Substitutions in a minibinder against UPF0201 protein DRN26_01740

The target is the archaeal UPF0201 protein DRN26_01740.

Target sequence: MRVKIRVPLNPTEDEEKVKNAILNIFPDAVMRTEGEYIIAETNNLRTLKELLEKQRIRDTARDVLMTSIVGNHIVFKINKQVATVGRVNFSVTEGPLGDIEVDIEAEEGENVNEIINYIAPSTLPPGVEPRRLSDDELLEL

Starting binder: NEEEEKRKKFLEFLKKNRERFKREFRRFKKNPGKHDPELERAFRQALLFLRQLFESLEQLSEEELKLMKEEAKRAMRYLEEKVDEYEKKNQ

Co-folded model of the target and the binder:
């Protein structure tokens, strides 16, 4: 698979701090600054997987990722401010300074469901289906 | 133990706001003539943020707890602004 990362770099922000927010989650990402954005690429999801497990948010992550499938891509957002301290927090809106956009592309012979199963393995018993983050599921938490 | 008490207070804060936002979201959804995508996104963002906090609260350091409180307040303020805008449009 191939991971593309994009985050706004606003004039009031410290470029190194924003780069470090990316590196906290994707430590081997190759980065460049392109205008008002920092663009990064990697093919390694291991740190993301480890952070989700350590933070115990794999069930939420799985629900978010399953609803974020677009063709052979998984496109989601991570809170930029929370990423600065090395934690993952998924978002559905952008904050005033924008968030980290992550685009995971499944390549030939790969399956988006298998990529999701690697990042956020189900913690539910066999035969229990995970819930999507519908309005009802958010209300039942 | 001071750290345990801080976490307990934060947990009660999260529970109180989660229940408030759930009630407000249900009320919003029951009103079929009042569709506002920005307000819906604001509710979803606030509830998603709280879900993630509930799941990870036990592992937060004191520094992380401070950051999460600030981000929670920011999400709630955003939601309150969208609620105010919505109510103003429907007066």
């Amino acid at each position: 698979m191939r991971v593309k990362i994009r985050v706004p770099l606003n004039p009031t922000e410290d470029e190194e701090k924003v780069k470090n927010a990316i590196l906290n989650i994707f430590p081997d990402a190759v980065m460049r600054t392109e205008g008002e954005y920092i663009i990064a690429e990697t093919n390694n999801l291991r740190t993301l997987k480890e952070l989700l497990e350590k933070q115990r948010i794999r069930d939420t992550a799985r629900d978010v990722l399953m609803t974020s499938i677009v063709g052979n891509h998984i496109v989601f957002k991570i809170n930029k401010q929370v990423a600065t301290v090395g934690r993952v927090n998924f978002s559905v809106t952008e904050g005033p300074l924008g968030d980290i956009e992550v685009d995971i592309e499944a390549e030939e012979g790969e399956n988006v469901n298998e990529i999701i199963n690697y990042i956020a393995p189900s913690t539910l018993p066999p035969g229990v289906e995970p819930r999507r983050l519908s309005d009802d599921e958010l209300l039942e938490l | 133990n001071e750290e345990e008490e801080k976490r307990k207070k934060f947990l009660e804060f999260l529970k109180k706001n989660r229940e408030r936002f759930k009630r407000e979201f249900r009320r919003f959804k029951k009103n079929p003539g009042k569709h506002d995508p920005e307000l819906e996104r604001a509710f979803r963002q606030a509830l998603l943020f709280l879900r993630q906090l509930f799941e990870s609260l036990e592992q937060l350091s004191e520094e992380e707890l401070k950051l999460m409180k600030e981000e929670a307040k920011r999400a709630m303020r955003y939601l309150e602004e969208k609620v105010d805008e919505y109510e103003k449009k429907n007066q």

All structures and binding outcomes here are computed predictions rather than measurements.

1. The starting binder is the first reference. K22->F replaces a helix 1 lysine that hydrogen-bonds to the backbone of target L139 and L141. Predicted affinity is essentially unchanged, and the reference stays. The ring lies against target D136, L139 and E140, perhaps compensating here for the lost bonds.

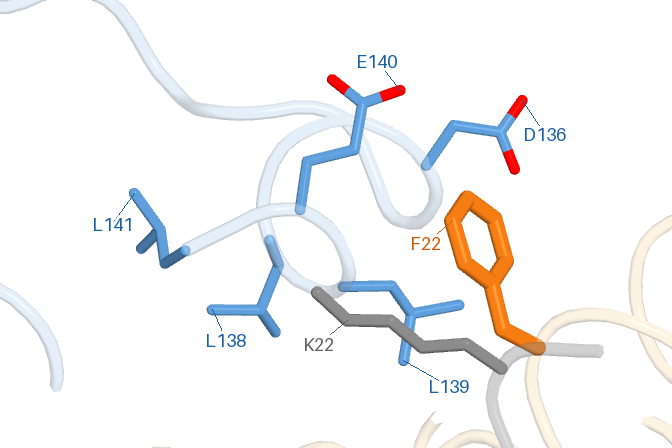
K22->F near target D136, L139 and L141, with the old side chain gray, the new one orange and target residues blue. Dashes in these pictures mark polar contacts in a single prediction; only those that persist from model to model count as bonds in the text.

2. S56->E changes a helix 2 serine that only grazes target Q55, I57 and R87. Predicted affinity rises, and this variant becomes the reference. Glutamate hydrogen-bonds to target Q55, rests against I57 and forms a salt bridge with R87. Its greater length probably brings these partners within reach.

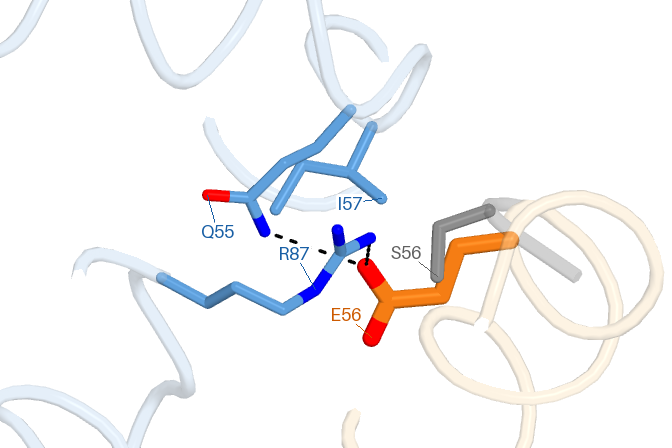
S56->E with target Q55, I57 and R87.

3. A46->L and F49->L in helix 2 accompany Y78->R in helix 3. The alanine skims target V92, the phenylalanine touches target N89 and V92, and the tyrosine meets target T93. The set is predicted to be tolerated, without gain, and is dropped. Both leucines touch target V92 and arginine keeps target T93, so the exchange seems roughly even.

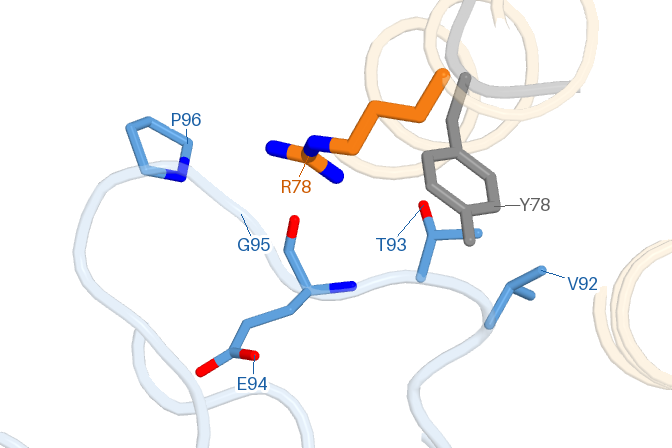
Y78->R beside target V92 through P96.

4. Q59->E puts a charge on a helix 2 side chain that hydrogen-bonds to target R87 and the target Q55 backbone. Predicted affinity holds level, leaving the reference in place. Glutamate loses both bonds and only brushes target R56, which suggests that they contribute little.

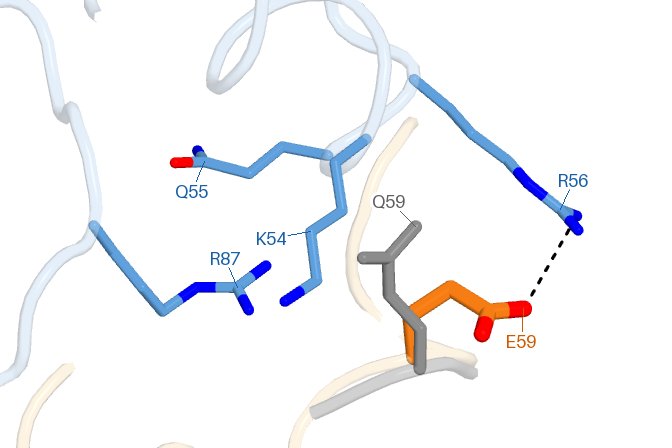
Q59->E with target K54, Q55, R56 and R87.

5. R18->L alters a helix 1 residue at the fringe of target L141, while E56->Q neutralizes the partner of target R87. The variant is predicted to bind about equally well and is not kept. Leucine settles against target L141, and glutamine hydrogen-bonds to target Q55, R87 and N89. These bonds may stand in for the salt bridge, though the leucine could mask a loss.

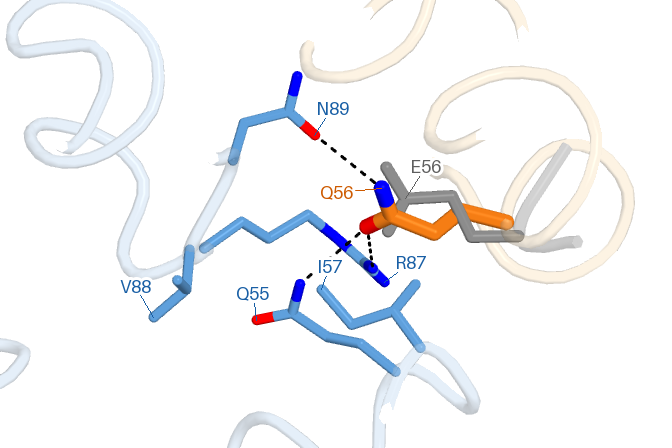
E56->Q with target Q55, I57, R87 and N89.

6. K29->L removes a helix 1 lysine that forms salt bridges with target D135 and D136, and Y78->R replaces the ring against target T93. Predicted affinity hardly moves, so the reference stands. Leucine still touches target D135, and arginine touches target T93. The bridges appear dispensable, as is common for charges exposed to water.

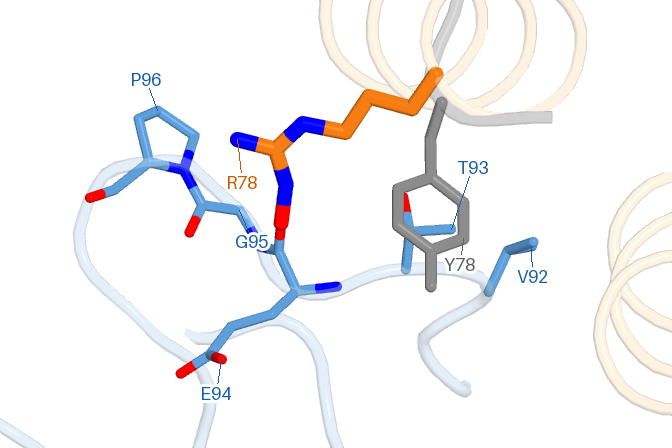
Y78->R near target T93, E94 and G95.

7. K29->L, again removing the bridges to target D135 and D136, is paired with L47->I at a helix 2 contact with target L138. The pair is predicted to be advantageous and is carried forward. Leucine meets target D135 and isoleucine keeps target L138, so these contacts do not explain the gain. Neither substitution has been isolated.

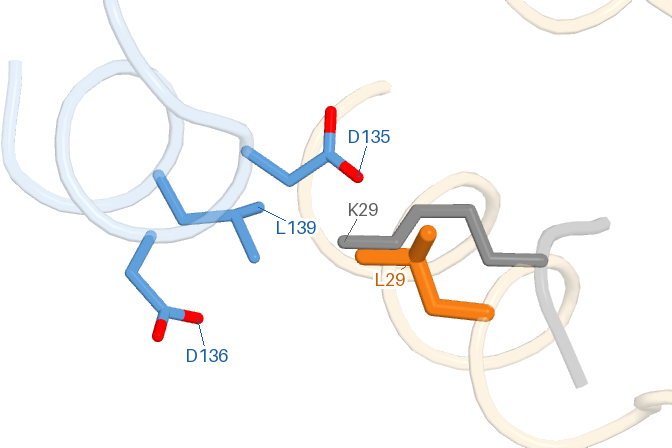
K29->L with target D135, D136 and L139.

8. K22->F is applied to the updated reference, where the lysine still bonds to the backbone of target L139 and L141. Predicted affinity falls sharply, and lysine stays. The ring touches both leucines without bonding, while binder L48 loses target D63 and L138. Since variant 1 tolerates this substitution, its cost seems to depend on the surrounding sequence.

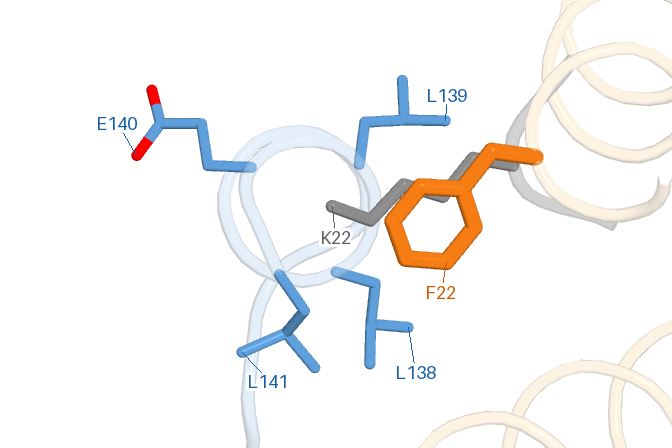
K22->F beside target L138 through L141.

9. K22->A, F49->Q and R51->Y come together. The lysine bonds to the target's terminal backbone, the phenylalanine touches target V92, and the helix 2 arginine bonds to target T60 and pairs with target D63. The variant is predicted to bind worse and is discarded. Glutamine gains bonds to target N89 and the F90 backbone, but alanine merely touches target L139, and tyrosine target L141. The lost polar contacts plausibly outweigh the new ones, though no single substitution can be blamed.

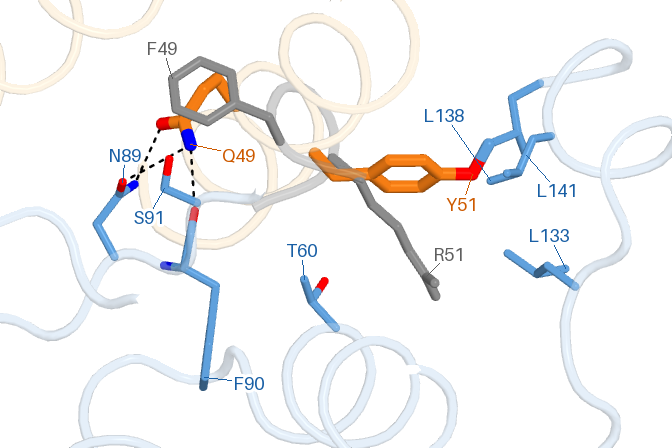
R51->Y and F49->Q with target T60, N89, F90 and L141.

10. F49->N swaps the ring against target V92 for a small amide. This is predicted to be tolerated, and the reference is unchanged. Asparagine retains that contact and bonds to target N89 and the F90 backbone. Binder Q52 meanwhile loses packing against target T60 and F90, possibly cancelling the benefit.

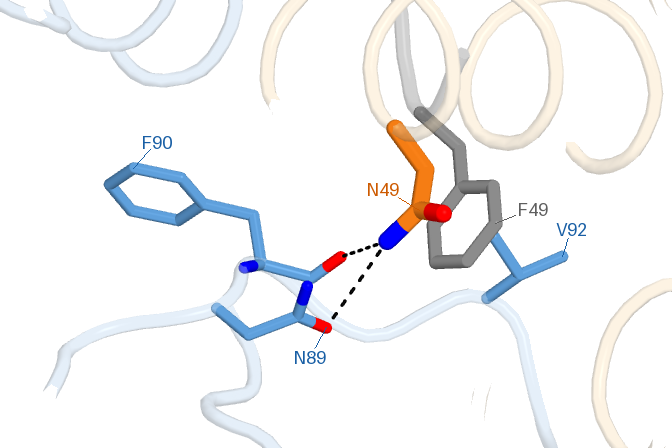
F49->N with target N89, F90 and V92.

11. L48->Y enlarges a helix 2 leucine nestled among target D63, V64 and L138, while Q59->D replaces a glutamine bonded to target K54, Q55 and R87. The pair is predicted to be severely damaging and is rejected. Tyrosine keeps the same neighbors, and aspartate loses the bonds. Since variant 4 sheds similar bonds harmlessly, a poor fit of the bulky ring is the likelier cause.

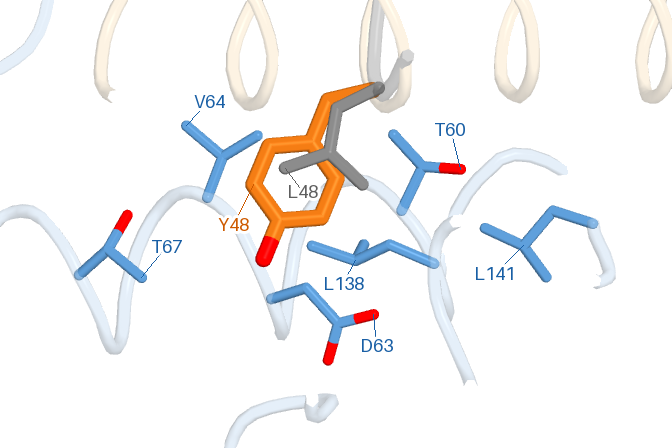
L48->Y among target D63, V64 and L138.

12. L48->I reshapes the same contact with target D63, V64 and L138, and A75->S changes a helix 3 residue lightly touching target V92 and T93. Predicted affinity falls steeply, so neither is kept. Isoleucine meets target V64 and V92 but leaves D63 and L138, while serine has no lasting contact. Branching near the backbone may suit this site poorly, although the serine could share responsibility.

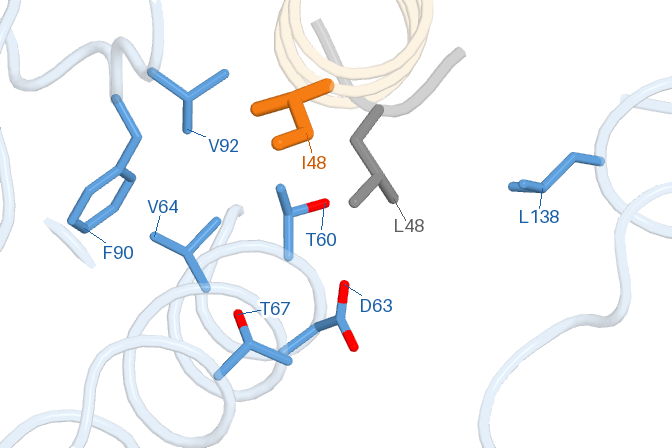
L48->I with target D63, V64, V92 and L138.

13. E55->Q neutralizes a helix 2 glutamate that bonds to target T60 near the like charge of target D59. It comes with Q59->D, at the binder's contact with target K54, Q55 and R87. Predicted affinity is steady, and the reference remains. The new glutamine keeps the bond to target T60, and the aspartate pairs with target R56. Aspartate thus looks acceptable here, further implicating the tyrosine in variant 11.

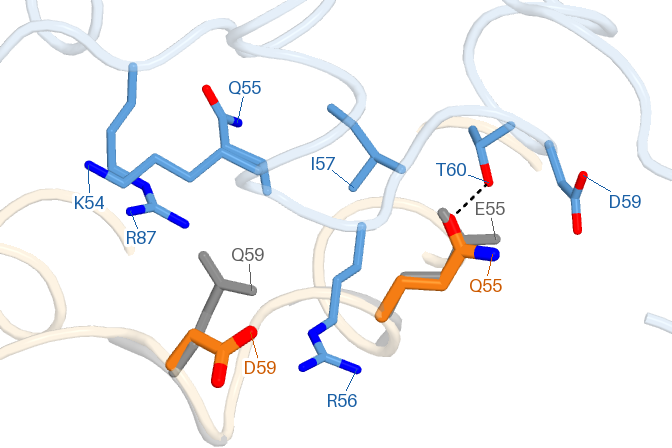
Binder E55->Q and Q59->D with target R56, I57, D59 and T60.

14. I47->H changes the residue against target L138, and K82->T changes a helix 3 lysine with no stable target partner. The variant is predicted to bind much worse and is set aside. Histidine touches target L133, L138 and L141 and bonds to the L138 backbone, while threonine stays unengaged. Binder K22 loses both backbone bonds, so the polar ring may be displacing the target's tail.

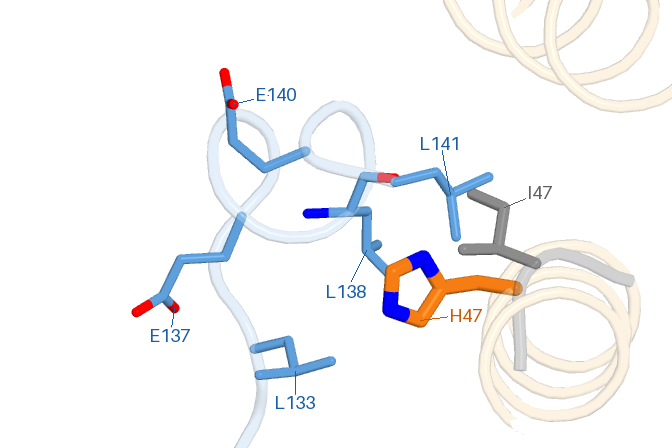
I47->H with target L133, L138 and L141.

15. Q59->S shortens the side chain bonded to target K54, Q55 and R87, and E64->D shortens a helix 3 salt bridge partner of target R87. Together they are predicted to be neutral and are not adopted. Serine still bonds to target Q55 and R87, and aspartate preserves the bridge, which probably explains the tolerance.

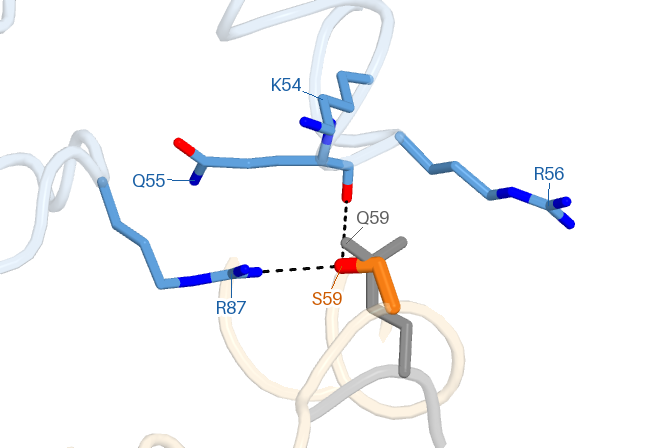
Q59->S with target K54, Q55, R56 and R87.

16. Q45->L alters a helix 2 contact with target V92, while K69->H and R74->E alter helix 3 residues lacking persistent contacts. Predicted affinity rises, and all three enter the reference. Leucine lies against target V92, glutamate reaches target P96, and histidine remains unengaged. A nonpolar partner may suit the valine better, but the credit belongs to the set.

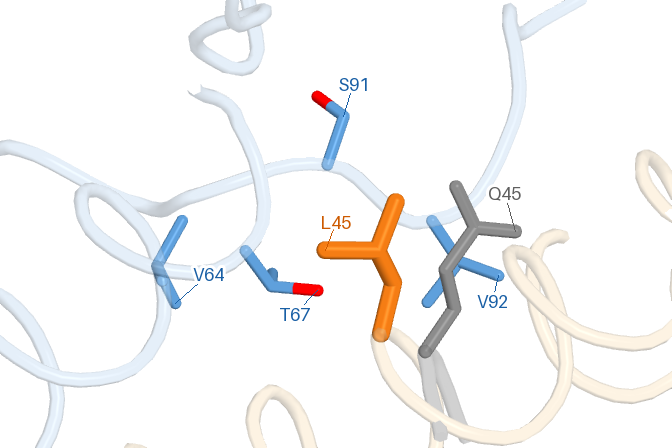
Q45->L with target V64, T67, S91 and V92.

17. E56->R reverses the charge that meets target Q55, I57 and R87. This is predicted to be highly damaging, and glutamate stays. Arginine still touches target I57 but loses the bond to Q55 and places a positive charge beside R87. Repulsion is the likely problem, given that neutral glutamine is tolerated in variant 5.

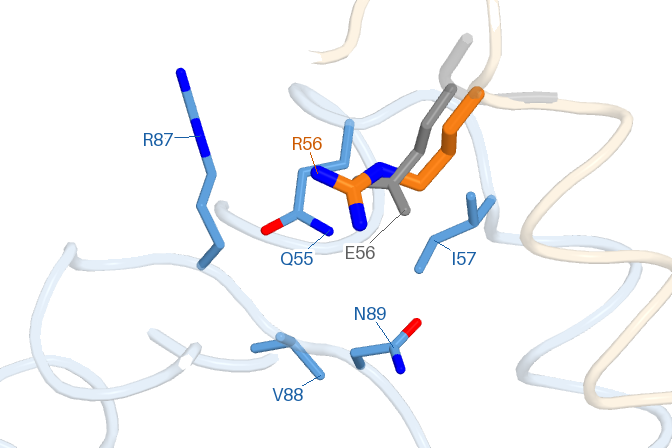
E56->R with target Q55, I57 and R87.

18. F49->N replaces the ring now touching target N89 and V92, and Y78->R replaces the one against target T93. The variant is predicted to bind better and becomes the reference. Asparagine bonds to target N89 and the F90 backbone. Arginine bonds to the side chain and backbone of target T93 and extends along E94 and G95. Earlier variants containing either substitution show no gain, so the benefit may require their combination or the newer background.

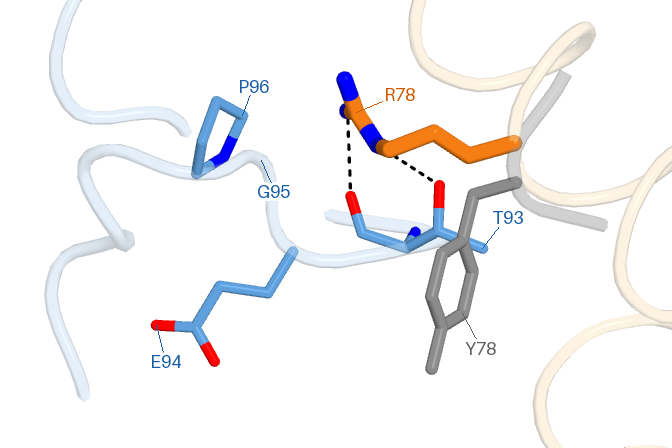
Y78->R with target T93, E94, G95 and P96.

Variant 18 is the best overall, with a confidently modelled interface, and is predicted to bind far better than the start. It carries K29->L, Q45->L, L47->I, F49->N, S56->E, K69->H, R74->E and Y78->R.

Final binder: NEEEEKRKKFLEFLKKNRERFKREFRRFLKNPGKHDPELERAFRLAILNLRQLFEELEQLSEEELKLMHEEAKEAMRRLEEKVDEYEKKNQ

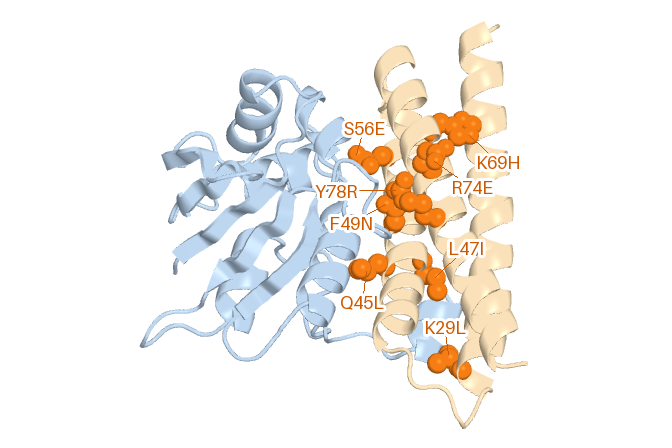
The final complex, with the target pale blue, the binder pale orange and side chains that differ from the start as orange spheres.

The predictions favor an interface centered on binder helix 2, with aliphatic I47 and L48 against target L138, and L48 also against target V64. Around them, they favor polar side chains with matching partners: binder E56 for target Q55 and R87, binder R51 for target T60 and D63, and binder K22 for the target's terminal backbone. Binder N49 and R78 are favored together, offering hydrogen bonds to the target loop from N89 to T93, while binder position 59 accepts several polar residues.

The clearest thing to avoid is a positive charge at binder position 56. The predictions also disfavor phenylalanine at 22 in the improved background and, with less certain attribution, tyrosine or isoleucine at 48 and histidine at 47.